A surface that mixes aliphatic side chains with lysines poses a double problem for a binder: nonpolar groups must be shielded from water, while the charges beside them must stay solvated or find partners. The site considered here is such a surface, on a protein from Protostomia that contains the C-terminal domain of large ribosomal subunit protein bL12.

The target sequence is: MPMMGGVPVGSTESATTAAEDQQQQPTKSSFTVKLVKFDAAKKVPLIKEIKLLVPEMNLVQAKKFVESAPGNVKVDISKDEAEDIKKTLEAAGATIEIE

The starting design, an 81-residue helical minibinder, is: PLYSKRRIKRIIRRYVRRASSSKERRRVIRRLIRIVYRRYRRRQGKKADEAYKEFLLLIEDEDNPNNQLQYALLFVDEIVN

Folding the sequences together gives this model.
């Protein structure tokens, strides 16, 4: 009875890992940076930082956002990004909560 | 003559410091910024027009003298190269 030698068939091992879904993980992997309140003496530095973080806002919109605290600065971002933003905004006189 | 960004800011700070009331400070700032705007409008075009409109809205309802000054300095930063 002749037997054929094993020839690998089906190149099914081209990708070894599924791509990570970085956006919608059920474990706390998506964070919100909330502006709670601000130091009135440092309002304009804070407005500038908000505009840099949210470039679709112009300065008037950023001013109104800051004056209307509390409000969400960024939503659905990584923990590392949220911590960096918190550090930056606190240096500008903000009180920040990460949720 | 065309002044540097640094010299324009120094002039603005000097005039703001001399203002005797919040109303006069706002008036002086608006006058100074209008001069800067008209000087740089030709070079910056629409960018200058947008920045100037933005400045007028920011200063309109601001009563804190430091914030009034800061809005003026931001305008200068935006349009004076």
């Amino acid at each position: 009875m002749p037997m054929m030698g094993g020839v690998p068939v089906g190149s099914t091992e081209s990708a070894t890992t599924a791509a990570e879904d970085q956006q919608q993980q059920p474990t706390k992997s998506s964070f919100t940076v909330k502006l709670v309140k601000f130091d009135a003496a440092k309002k304009v530095p804070l407005i500038k930082e908000i505009k840099l973080l949210v470039p679709e806002m112009n300065l008037v919109q950023a001013k109104k956002f800051v004056e209307s605290a509390p409000g969400n600065v960024k939503v659905d971002i990584s923990k590392d990004e949220a911590e960096d933003i918190k550090k930056t905004l606190e240096a500008a006189g903000a009180t920040i909560e990460i949720e | 003559p065309l002044y540097s960004k640094r010299r324009i800011k120094r002039i603005i700070r000097r005039y703001v410091r001399r203002a005797s009331s919040s109303k006069e400070r706002r008036r002086v700032i608006r006058r100074l910024i209008r001069i800067v705007y008209r000087r740089y409008r030709r070079r910056q075009g629409k960018k200058a027009d947008e920045a100037y409109k933005e400045f007028l809205l920011l200063i309109e309802d601001e009563d804190n003298p430091n914030n009034q000054l800061q809005y003026a300095l931001l305008f200068v930063d935006e349009i004076v190269n």

Nothing here has been measured; all structures and all effects on binding are a model's predictions.

At the outset, E54, L57 and L58 of the binder's third helix lie against target V60, with E54 and L58 also reaching target L59. In the following loop, binder D61 and E62 form salt bridges with target K63 and K43 respectively, though both sit near the like charge of target E67. From the fourth helix, binder N67, Q70 and Y71 gather around target V44, and L74 meets target K48.

The first trial places Q44G/K53R/N67D/Y71L in the binder, likely making it a far poorer binder than the starting design. Binder positions 44 and 53 had no lasting target contact, whereas N67 touched target V44 and Y71 spanned target V44 and K63. The variant cannot be placed reliably on the target. A charge beside a valine and the loss of an aromatic ring are plausible causes, as is a glycine loosening the second helix.

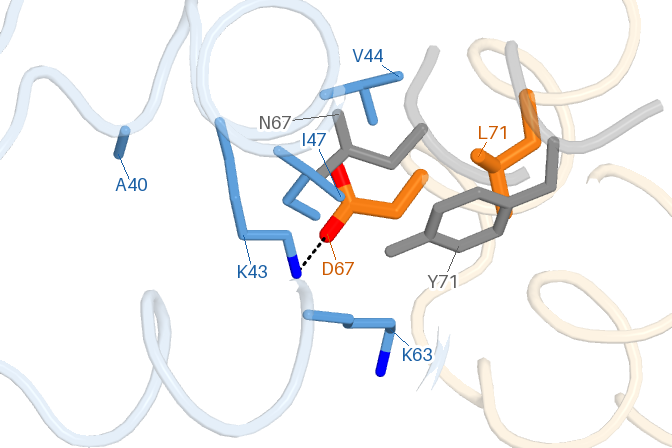
Binder mutations N67D and Y71L near target K43, V44, I47 and K63, with old side chains in gray, new ones in orange and target residues in blue. These views use one predicted model apiece and draw its polar contacts as dashes; a bond that most other predictions lack is treated as absent in the text.

Through L57Q/L58H the binder is modified next, and its predicted affinity falls steeply. Both leucines covered target V60, and L58 also met target L59 and K63. No dependable binding geometry remains, which suggests that polar side chains are poor cover for this aliphatic patch.

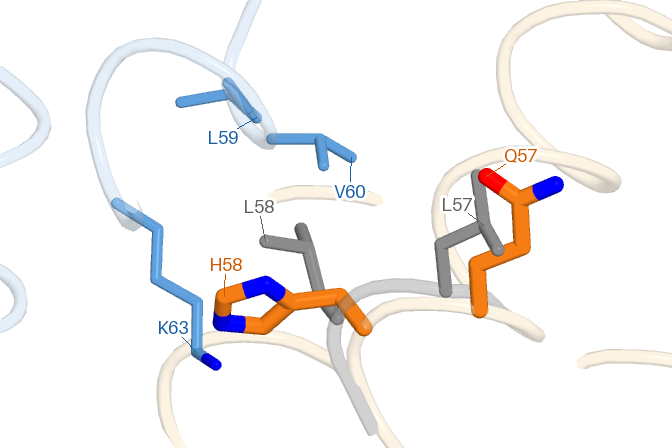
L57Q and L58H beside target L59, V60 and K63, with the variant laid onto the earlier pose.

The binder with E54M/Y71E is computed to be a much weaker hit than the starting design, and its position on the target becomes uncertain. Binder E54 lay along target N58, L59 and V60 and hydrogen-bonded to the L59 backbone, a bond that methionine's side chain is ill equipped to make. Glutamate at binder position 71 would bring a charge to target V44 in place of a ring. Either could be responsible.

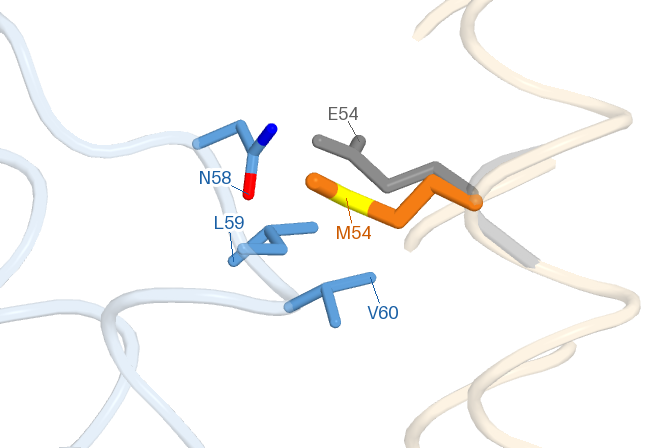
E54M beside target N58, L59 and V60, with the variant laid onto the earlier pose.

Checked in silico, K5R/L58V looks like an upgrade, and both mutations are carried forward. Binder position 5, in the first helix, stays clear of the target. V58 keeps the leucine's contacts with target L59, V60 and K63, and its smaller size may let the binder settle differently. Binder Y71 exchanges target K63 for I47, binder N66 hydrogen-bonds to the backbone of target A41, and the acidic loop moves away from target E67.

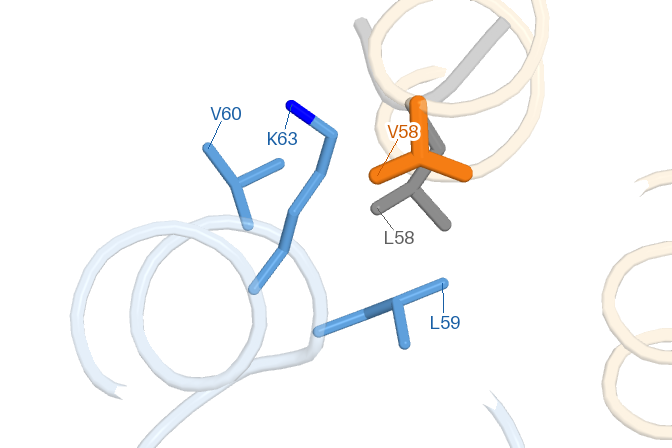
L58V beside target L59, V60 and K63.

Once R30T/E54Q/D63P/Q70G is introduced, the design is predicted to bind more tightly, and it becomes the best design so far. Binder positions 30 and 63 make no steady target contact. Q54 keeps the glutamate's neighbours but moves its backbone hydrogen bond from target L59 to V60. Binder Q70 had come to rest against target V44 and P45, while G70 only grazes V44. Binder Y71 regains target K63, although the N66 bond disappears and binder E62 again approaches target E67. A neutral amide may be easier to bury than a carboxylate, and proline may stiffen the loop, but their contributions cannot be separated.

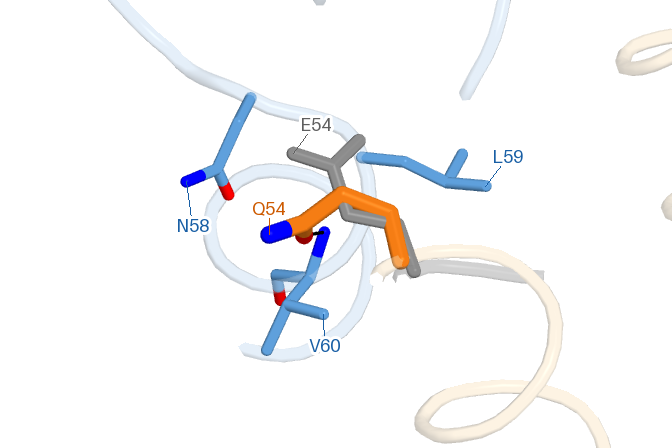
E54Q beside target N58, L59 and V60.

With the best design so far as the baseline, L57E/V58A/Y71Q/L74S sharply lowers modelled affinity. The original binder residues together covered target V44, I47, K48, L59, V60 and K63. Every replacement is smaller or more polar, and no convincing complex emerges, probably because both contacting helices lose nonpolar surface.

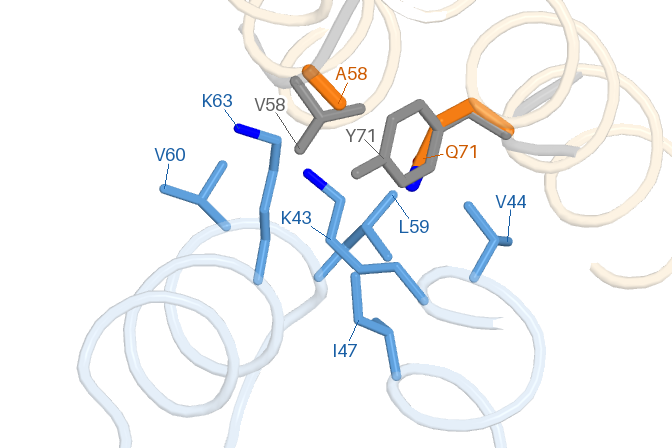
V58A and Y71Q among target V44, I47, L59, V60 and K63, with the variant laid onto the earlier pose.

V58I/E62I/N67H/Y71R likely gives a far poorer binder than the best design so far, again without a settled position. Isoleucine is a modest enlargement at binder position 58, but at 62 it removes the partner of target K43. Histidine adds bulk beside target V44, and arginine would bring positive charge to where binder Y71 met target V44, I47 and K63. The electrostatic changes seem especially ill suited to a lysine-rich site.

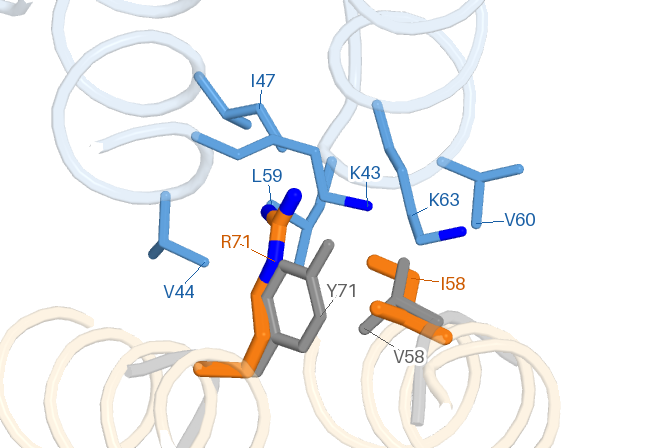
V58I and Y71R among target V44, I47, L59, V60 and K63, with the variant laid onto the earlier pose.

When the binder receives L57I/E62V, its predicted affinity falls. Binder I57 still touches target V60, but V62 makes no lasting contact, so the salt bridge to target K43 is gone. Binder D61 also moves near target E67, replacing one like-charge encounter with another. The lost ion pair is the likelier explanation, although it is not tested alone.

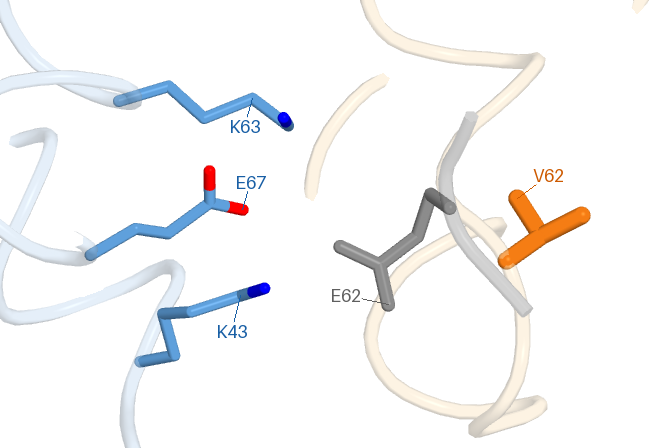
E62V near target K43, K63 and E67.

The binder with G70I/Y71F is a much weaker hit in the model than the best design so far. Binder I70 makes fuller contact with target V44 than glycine did, and F71 keeps target V44 and K63 while trading I47 for L59. These contacts do not explain so large a drop. Crowding at binder position 70 or the missing tyrosine hydroxyl may matter.

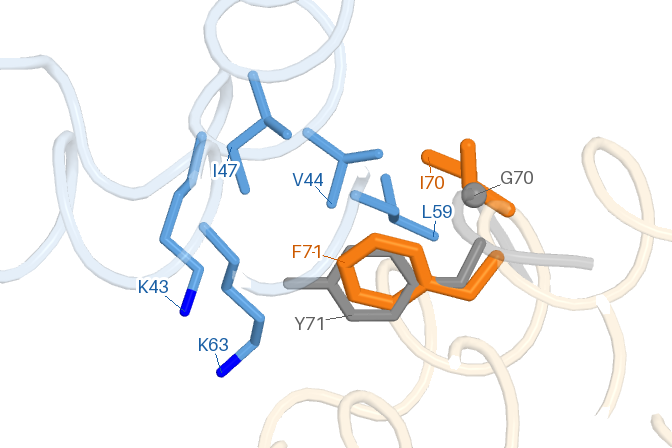
G70I and Y71F near target V44, I47, L59 and K63.

In silico, V58Y/L74W looks like a severe downgrade. Binder V58 fitted against target L59, V60 and K63, and L74 against target V44 and K48. With large rings at both positions, the model finds no trustworthy arrangement, suggesting that at least one site lacks the room.

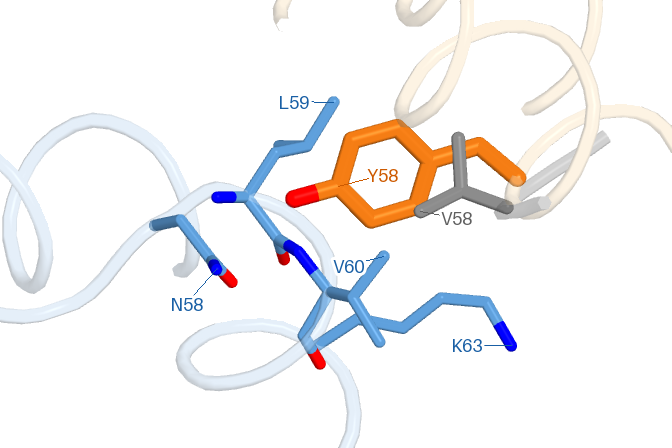
V58Y beside target N58, L59, V60 and K63, with the variant laid onto the earlier pose.

With D61N/E62L/N67K/Y71F introduced, the design is expected to bind far more weakly. The binder loop loses the carboxylates that paired with target K63 and K43, a lysine replaces the asparagine touching target V44, and the ring at binder position 71 loses its hydroxyl. The binding mode is left unresolved, plausibly because this face of the binder no longer complements the target's positive charge.

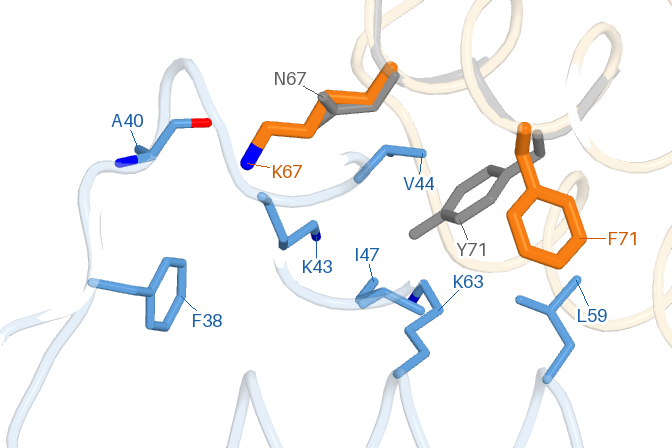
N67K and Y71F near target K43, V44, I47 and K63, with the variant laid onto the earlier pose.

Against the same baseline, D61L/E62K greatly lowers computed affinity. Neither new residue holds a target contact. Binder E60 takes over the salt bridges to target K43 and K63, yet this does not make up the loss. Because only the acidic pair is mutated, this trial gives the clearest evidence for its importance.

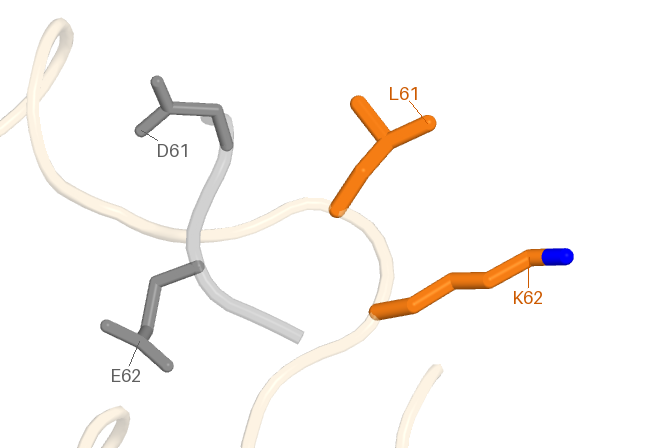
D61L and E62K, with the old binder laid onto the new pose and no target residue close enough to be drawn.

K23R/Q68V likely yields a better binder than the best design so far, and both mutations are retained. Neither binder position, in the second and fourth helices respectively, touches the target steadily before or after. The backbone hydrogen bond from binder Q54 shifts from target V60 to L59. The contacts hardly account for the gain, which may arise within the binder's own fold.

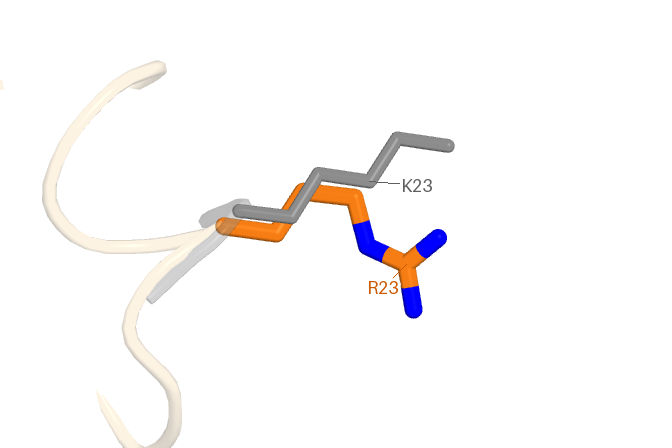
K23R in the binder, with no target residue close enough to be drawn.

The binder is next modified through P65I/I79V, and its predicted affinity holds steady. Both positions lie in the binder's fourth helix and remain out of contact. Binder Q54 adds a hydrogen bond to the target V60 backbone without evident benefit, and the mutations are not kept.

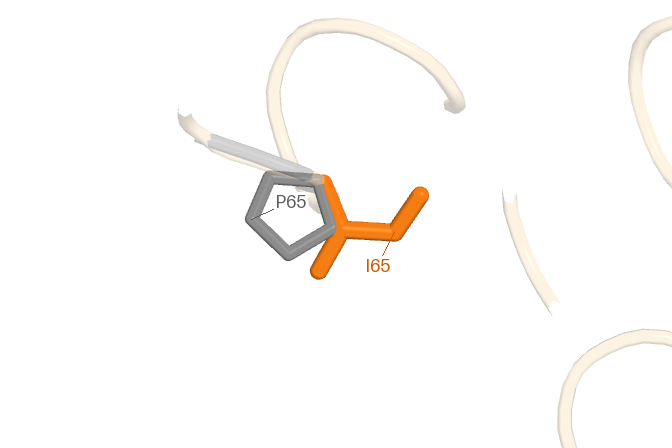
P65I in the binder, with no target residue close enough to be drawn.

The binder with N67V/Y71W is predicted to be a far weaker hit than the best design so far. Binder W71 reaches target V44, I47, L59 and K63, just as the tyrosine now does, but V67 only brushes target K43 and V44. Binder L74 loses target V44, and the Q54 bond moves from target L59 to V60. The larger ring may wedge the fourth helix away, or valine may be a poor substitute for asparagine.

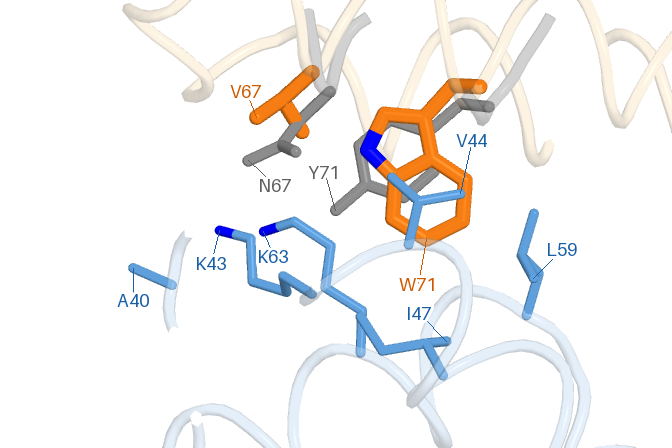
N67V and Y71W near target K43, V44, I47, L59 and K63.

Checked computationally, E50D/Q54A/N67S/Y71F looks like a downgrade. Binder position 50 stays out of contact, and F71 preserves the tyrosine's partners. Binder A54, however, touches only target L59 and makes no backbone hydrogen bond, while S67 just skims target K43 and V44. Shortening these two amide side chains probably thins the interface.

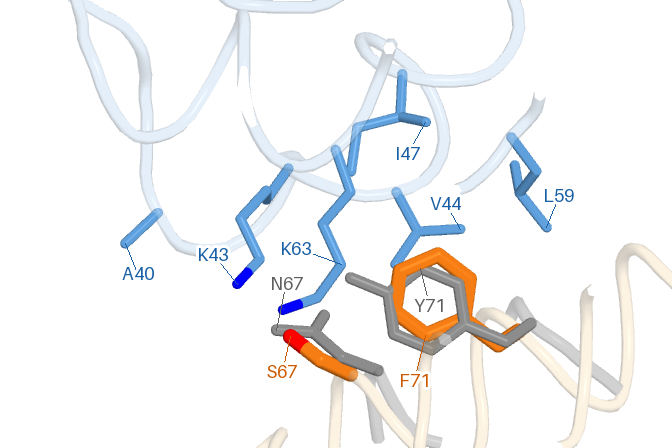
N67S and Y71F near target K43, V44, I47, L59 and K63.

Once D61Q/N67F is introduced, the design becomes a much weaker binder in the model. Binder Q61 abandons the salt bridge to target K63, F67 spreads over target K43, V44 and I47, and the whole binder shifts. Binder L74 gains target I47 and L59, and binder E78 pairs with target K51, but binder Q54 loses target N58 and L59, including its hydrogen bond. The new contacts apparently cannot repay those given up.

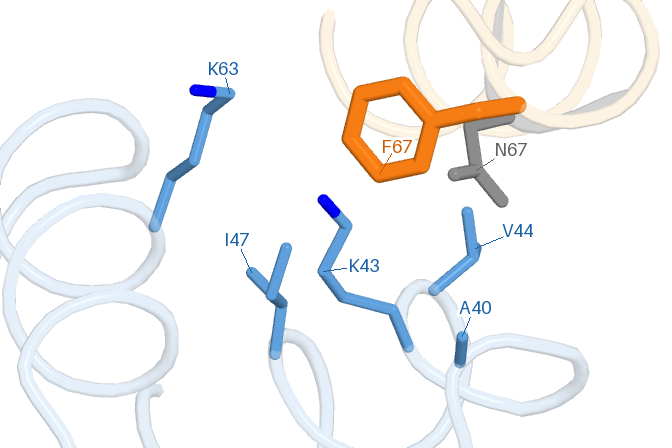
N67F near target A40, K43, V44, I47 and K63.

The best design overall carries K5R/K23R/R30T/E54Q/L58V/D63P/Q68V/Q70G. It is predicted to bind far better than the starting design, with a confidently modelled interface.

Its sequence is: PLYSRRRIKRIIRRYVRRASSSRERRRVITRLIRIVYRRYRRRQGKKADEAYKQFLLVIEDEPNPNNVLGYALLFVDEIVN

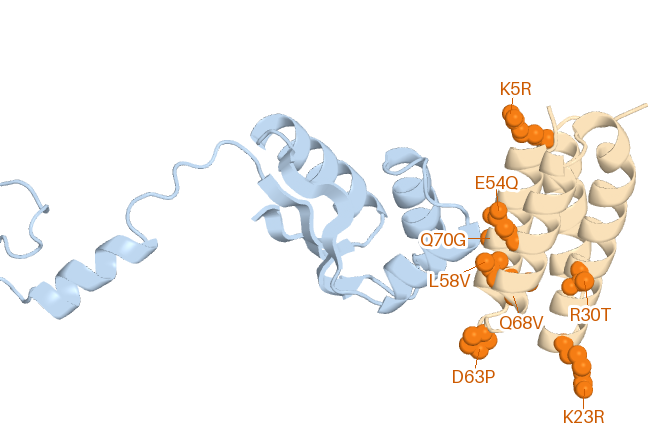
The final complex, with the target pale blue, the binder pale orange and side chains that differ from the start as orange spheres.

For this target, the predictions favor closely fitted nonpolar contacts supported by acidic partners for the lysines. Target L59 and V60 are best covered by compact aliphatic residues, leucine at binder position 57 and valine at 58, with glutamine at 54 reaching the target backbone. Target V44 and I47 suit tyrosine at binder position 71, flanked by asparagine at 67 and by leucine at 74, which also meets target K48. Binder position 70 can be as small as glycine. Target K63 and K43 call for carboxylates at binder positions 61 and 62, even with target E67 nearby. Since every mutation came with others, these preferences are inferences. The predictions argue against neutralizing or reversing the acidic loop, putting polar or charged groups in place of the nonpolar contacts, and adding bulky rings merely to touch more of the target.